# Mutating a nanobody against the repressor CsoR

The nanobody studied here covers a helical surface of CsoR, a copper-sensing transcriptional repressor from Dehalococcoides. Arginines and a lysine give part of this surface a positive charge, and beside them lie a histidine, a glutamine and several nonpolar side chains.

Target sequence: MSKKHTHKQTRSVINRLSRIEGHIRAIKSMLEEERPCPEILIQLAAVKSAITKASRLVLEDHMESCLYQATKANAPEKEWENLKEALGKYVM

Starting nanobody: QVQLQESGGGLVQAGGSLRLSCAASGSISNVLYMTWYRQAPGKQREWVATMVINGLTIYASSVEGRFTLSRDNAKNTVYLQMNSLKPEDTAVYYCNLETGSSDYWGQGTQVTVSS

The two are predicted to dock like this:
Amino acid sequence: MSKKHTHKQTRSVINRLSRIEGHIRAIKSMLEEERPCPEILIQLAAVKSAITKASRLVLEDHMESCLYQATKANAPEKEWENLKEALGKYVM
Amino acid sequence: QVQLQESGGGLVQAGGSLRLSCAASGSISNVLYMTWYRQAPGKQREWVATMVINGLTIYASSVEGRFTLSRDNAKNTVYLQMNSLKPEDTAVYYCNLETGSSDYWGQGTQVTVSS
């Protein structure tokens, strides 16, 4: 029997977060070096985009897990509510 | 569509150097990151180094000071200069290009550092 699915994107998300962490560290150094504000803002915008992409991967993985559990559960309405709650937090 | 070609891997003795190349072809726009990852046998893939928008370079702590990224804009190629190589740097190295919407991966190039 194949193993119960866990979050398949976990390693990818961790690697993306590691890269984001390094990027933020570099931005802190740029600030200490008094780099111009436009240069800082470009890097912050890139970090924001990278976080959004990591969040999409987490949400997609959660949605797959919820759909999988719903096909196996007697109460698929509960798994649907879990998904709606997660989507609300992501959009907020 | 973007295609990535990695090269420059090989066998080297500890303390030695190698230069990896990642050449990108195709329509390249909205590049956020050009990244090197590596994966040793039996280990998880890990982030190594990234060139970010406008040329800022960032490194994992395990390679900082030893590895250096550079770019040849005319050839759309990013280079990873690996100096002071250690046996623990042995891995398949992968190039990754991330845009706002898509990921592209190279095939990987083997780096083997003997003691």

All structures and binding effects described here are inferred by computation, not observed in experiments. Each variant is built on the best design so far, called the reference, and compared with it. Numbering runs sequentially along each chain rather than following an antibody scheme, and residues belong to the nanobody unless marked as the target's.

## D103E

D103, in CDR3, forms a salt bridge with target R16. Would D103E strengthen the nanobody's grip? Yes, it is predicted to strengthen binding.

E103 makes the same salt bridge. Glutamate keeps the negative charge and reaches one carbon farther, which may let it meet the arginine more comfortably. This variant becomes the reference.

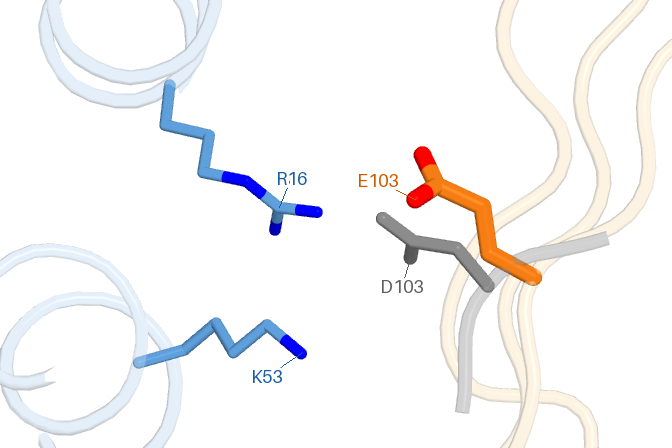
D103E beside target R16 and K53, with the old side chain in gray, the new one in orange and target residues in blue. Each close-up shows one of several predicted models, with close polar atoms joined by dashes; only those that persist from model to model count as bonds in the text.

## T35N

T35, in CDR1, hydrogen-bonds to target R19. Is T35N predicted to bind less well than the reference? No, comparable binding is expected.

N35 keeps the hydrogen bond, and W47 gains a backbone hydrogen bond to target N15. Either small polar side chain seems to serve, and the reference retains T35.

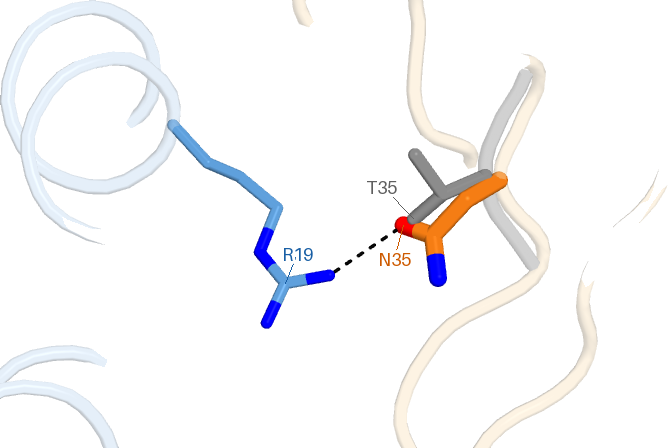
T35N next to target R19.

## Y33I+Y59V+E103R

Y33, in CDR1, rests against target R19 and hydrogen-bonds to the backbone of target A46. Y59, in CDR2, makes a backbone hydrogen bond to target R25, and E103 pairs with target R16. Is Y33I+Y59V+E103R a poorer binder than the reference? Yes, it is predicted to be far poorer.

No reliable binding pose emerges, and the variant is dropped. Putting an arginine opposite target R16 could cause repulsion, and losing the ring at 33 could spoil the packing, but these effects cannot be separated.

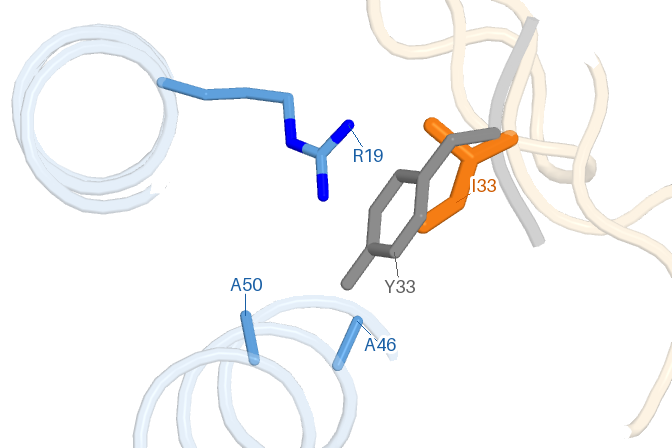
Y33I near target R19, A46 and A50, with the variant laid onto the earlier design's pose.

## Y33L

Y33L alone replaces the tyrosine that touches target R19 and A46. Would ordering it give you a better binder than you have now? No, a much worse one is expected.

The nanobody cannot be placed on the target with confidence. Leucine is hydrophobic but lacks the flat aromatic face, which is probably what this site needs. Y33 stays.

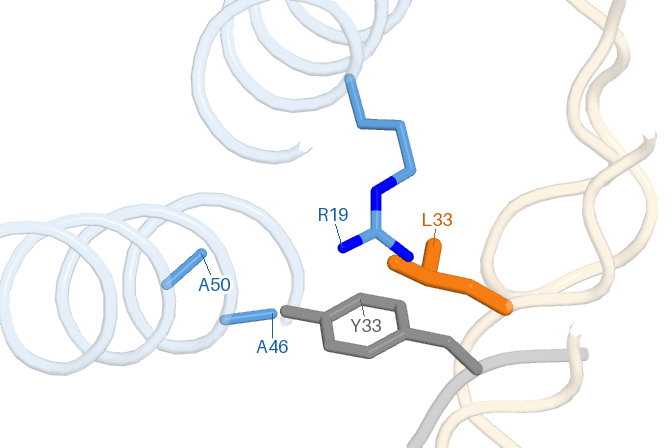
Y33L with target R19, A46 and A50.

## N54G

N54, in CDR2, only grazes target I42 and Q43. Would N54G outcompete the reference for the target? Plausibly not, since the two look evenly matched in the prediction.

G54 has no lasting contact with the target, so the asparagine appears to contribute little. The reference is unchanged.

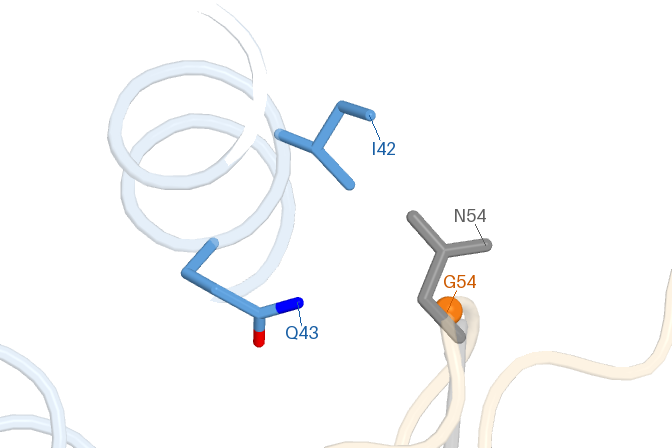
N54G near target I42 and Q43.

## T50I+V52Y+I53L

In CDR2, T50 lies against target R19, V52 lies against target H23, and I53 makes a backbone hydrogen bond to target Q43. Would T50I+V52Y+I53L tighten the grip? No, the computed grip is far weaker.

There is no trustworthy pose from which to read contacts. A tyrosine may be too bulky for the space valine occupies, though any of the three mutations could contribute. None is kept.

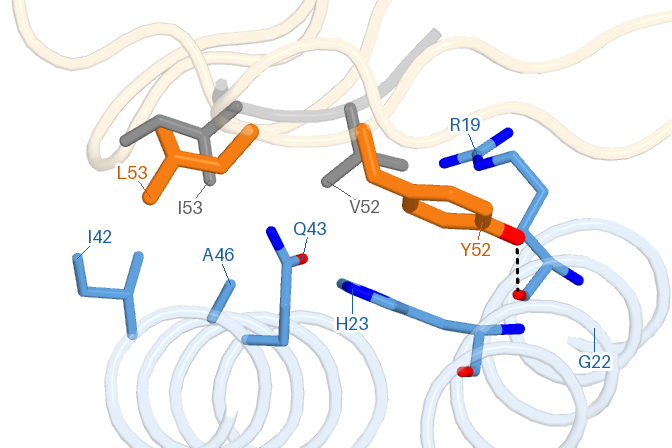
V52Y and I53L among target R19, G22, H23, I42, Q43 and A46.

## V52I

V52I adds one carbon to the side chain resting on target H23. Is it expected to bind less well than the reference? Yes, weaker binding is predicted.

I52 still touches the histidine, while a salt bridge between E64 and target R25 disappears. The site may be so snug that extra bulk shifts the nanobody. V52 stays.

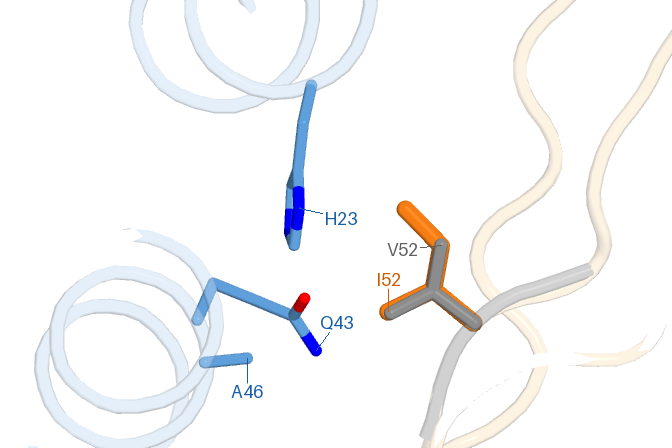
V52I beside target H23, Q43 and A46.

## T50W

T50W puts a large aromatic side chain where threonine meets target R19. Is this variant a poorer binder than the reference? Yes, it is modelled as poorer.

W50 spreads over target R19, G22 and H23, and Y33 gains contacts with target H23 and A50. However, the backbone-mediated hydrogen bonds from Y33, R45 and I53 to target A46, N15 and Q43, respectively, are lost. The tryptophan seems to gain its packing by disturbing the surrounding fit, and it is not kept.

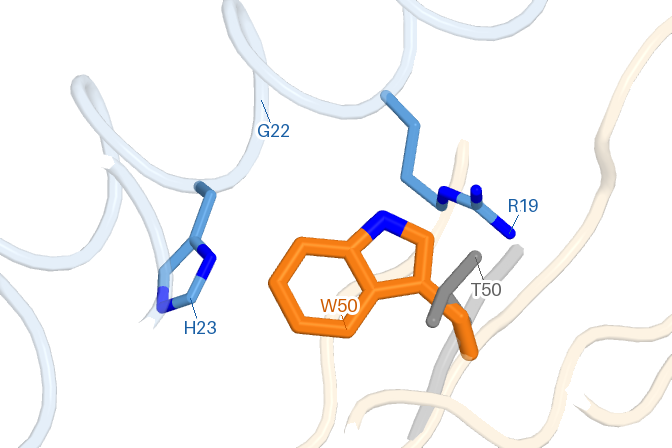
T50W with target R19, G22 and H23.

## I58L

I58, in CDR2, lies across target R19, G22 and H23. Would ordering I58L get you a better binder? No, the prediction is a worse one.

L58 keeps target G22 and H23 but loses target R19. Y33 gains contacts with target H23 and A50, while E64 loses its salt bridge to target R25. Leucine and isoleucine are the same size, so the position of the branch probably matters. I58 stays.

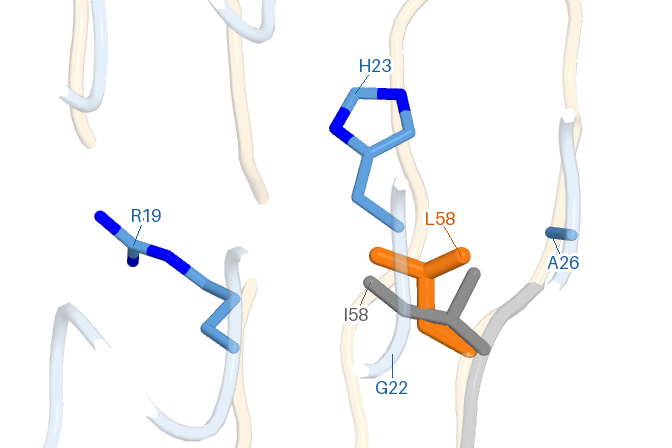
I58L alongside target R19, G22, H23 and A26.

## T50L

T50L swaps the threonine touching target R19 for a longer, nonpolar side chain. Would this variant outcompete the reference? Yes, by the prediction it plausibly would.

L50 still rests on target R19. L32 now meets target S49, and Y33 trades its hydrogen bond to target A46 for packing and a hydrogen bond with target H23. R45 and Y59 lose their backbone hydrogen bonds to the target. Leucine may suit the nonpolar stem of the arginine without the crowding of tryptophan. This variant becomes the reference.

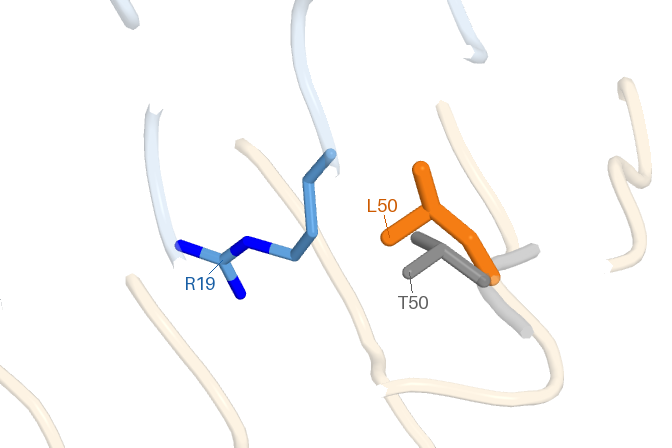
T50L against target R19.

## V52I+I53N+N54G

V52 touches target H23, I53 rests on target I42 and makes a backbone hydrogen bond to target Q43, and N54 brushes those last two residues. Would V52I+I53N+N54G strengthen the grip? No, it is predicted to weaken it greatly.

I52 keeps its contact, and N53 keeps the backbone bond but leaves target I42. Y37 loses its hydrogen bond to target R19, and W47 comes away from target G22. V52I is unfavorable alone in the earlier reference, and a polar residue at 53 may add to the cost. The variant is set aside.

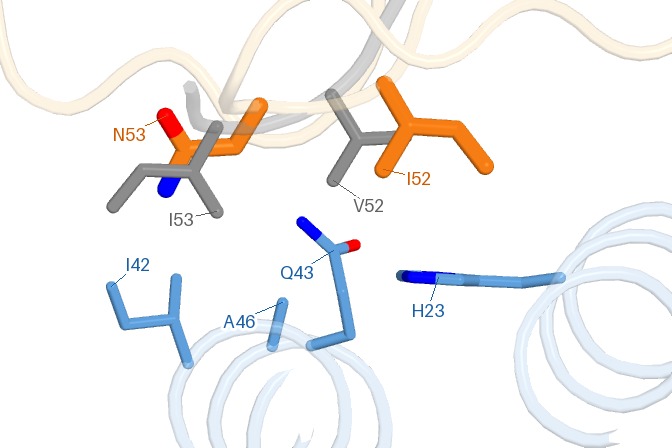
I53N and V52I with target H23, I42, Q43 and A46.

## S101T

S101, in CDR3, makes only glancing contact with target K53. Is weaker binding predicted for S101T? No, comparable binding is expected.

T101 touches the lysine just as lightly, so its extra methyl group apparently finds little to do. The reference keeps S101.

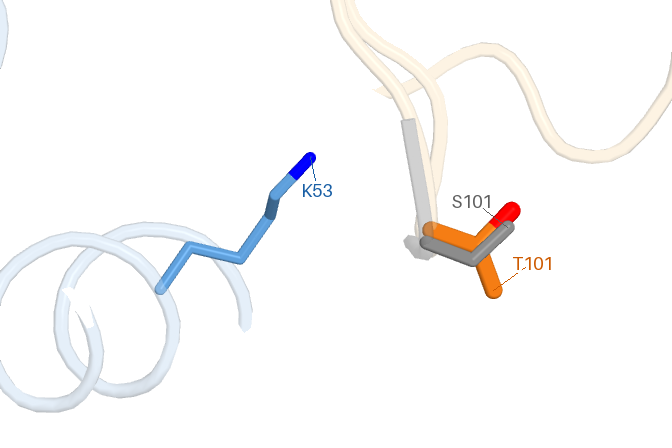
S101T near target K53.

## L56S+N96F+E103Q

L56, in CDR2, sits against target M30 and Q43. In CDR3, N96 grazes target R19 and E103 pairs with target R16. Is L56S+N96F+E103Q a poorer binder than the reference? Yes, it is computed to be much poorer.

The variant finds no convincing pose and is dropped. It removes a hydrophobic contact, adds bulk and neutralizes a salt-bridging charge all at once, so no single cause can be assigned.

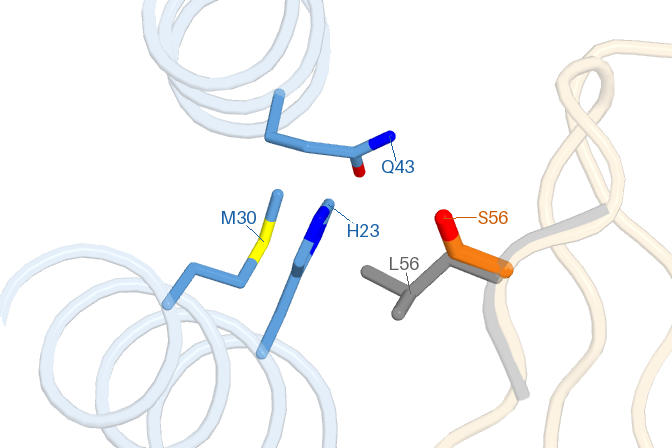
L56S near target H23, M30 and Q43, with the variant laid onto the earlier design's pose.

## Y33F+N54G+T99R

Y33 now lies against target R19, H23 and A50 and hydrogen-bonds to the histidine. N54 skims target I42 and Q43, and T99, in CDR3, makes a backbone hydrogen bond to target K53. Would ordering Y33F+N54G+T99R give you a better binder? Yes, a better one is predicted.

F33 settles on target A46 and A50, G54 brushes target Q43, and R99 has no stable contact. W47, V52 and L56 gain contacts with target N15, Q43 and A26, respectively, while L32, T35 and W47 each give up some packing. A ring without a hydroxyl may suit the two alanines, but none of the mutations is tested alone in this background. All three pass into the new reference.

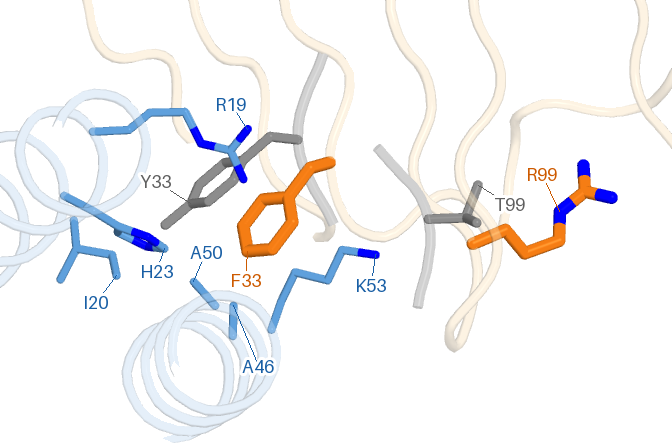
Y33F and T99R among target R19, I20, H23, A46, A50 and K53.

## E98Q

E98, in CDR3, forms salt bridges with target R16 and R19. Would E98Q outcompete the reference? No, it would be expected to lose.

Q98 only brushes target R16, R19 and S49, although S101 gains a backbone hydrogen bond to target K53. Glutamine has nearly the shape of glutamate, which points to the lost charge as the cause. E98 stays.

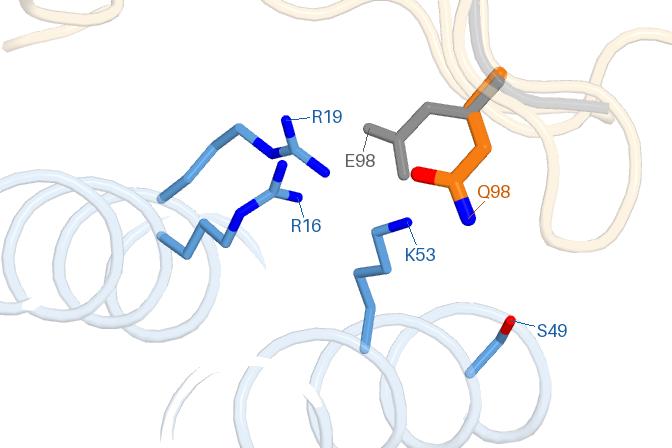
E98Q with target R16, R19, S49 and K53.

## L32S+L50S+G54H

L32, in CDR1, rests on target A46, L50 rests on target R19, and G54 lightly touches target Q43. Would L32S+L50S+G54H strengthen the grip? No, predicted binding stays roughly where it is.

S32 makes no lasting contact, S50 still meets target R19, and H54 reaches target I42. F33 moves from the target alanines to target R19, Y37 exchanges its hydrogen bond to that arginine for packing on target N15, and W47 regains target G22. Gains and losses may cancel, and leucine at 50 appears replaceable in this combination. The reference is unchanged.

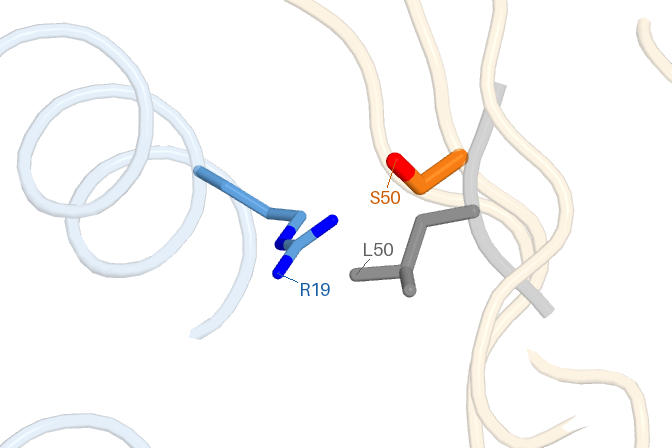
L50S beside target R19.

## Y33F+T50L+N54G+T99R+D103E

The best design overall carries these five mutations. It is predicted to bind far better than the starting nanobody, with moderate confidence in the modelled interface.

Final sequence: QVQLQESGGGLVQAGGSLRLSCAASGSISNVLFMTWYRQAPGKQREWVALMVIGGLTIYASSVEGRFTLSRDNAKNTVYLQMNSLKPEDTAVYYCNLERGSSEYWGQGTQVTVSS

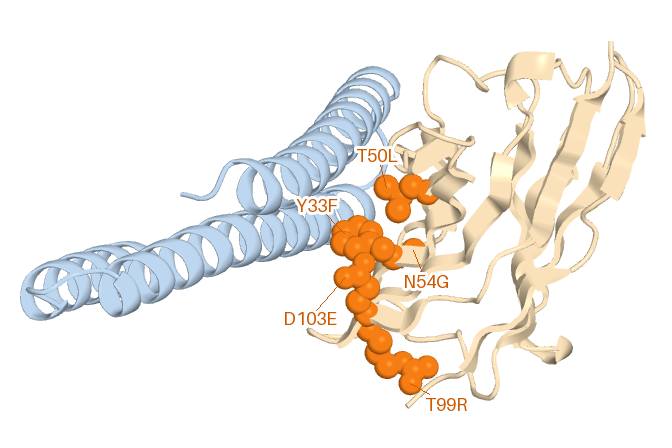
The whole final complex, with the target in pale blue, the nanobody in pale orange and the side chains that differ from the start as orange spheres.

## What CsoR wants from a binder

The predictions favor acidic side chains facing the target's basic patch. In the final design, E98 pairs with target R16 and R19, and E103 with target R16 and K53. Target R19 is further held by hydrogen bonds from T35 and Y37 and by packing from W47 and L50. Among the single mutations at 50, leucine fares better than threonine, and tryptophan worse.

On the neighboring surface, the predictions favor an aromatic ring at 33 and closely fitted aliphatic residues in CDR2, particularly V52 and I58 around target H23. L56 covers target A26 and M30, and I53 makes a backbone hydrogen bond to target Q43, though neither is tested alone. Positions 54 and 101 look tolerant of the changes tried.

The changes to avoid, by the same predictions, are neutralizing E98, replacing the ring at 33 with an aliphatic side chain, enlarging V52, putting tryptophan at 50 and moving the branch of I58. Removing the negative charge at 103 also looks risky, although that evidence comes only from combined mutations.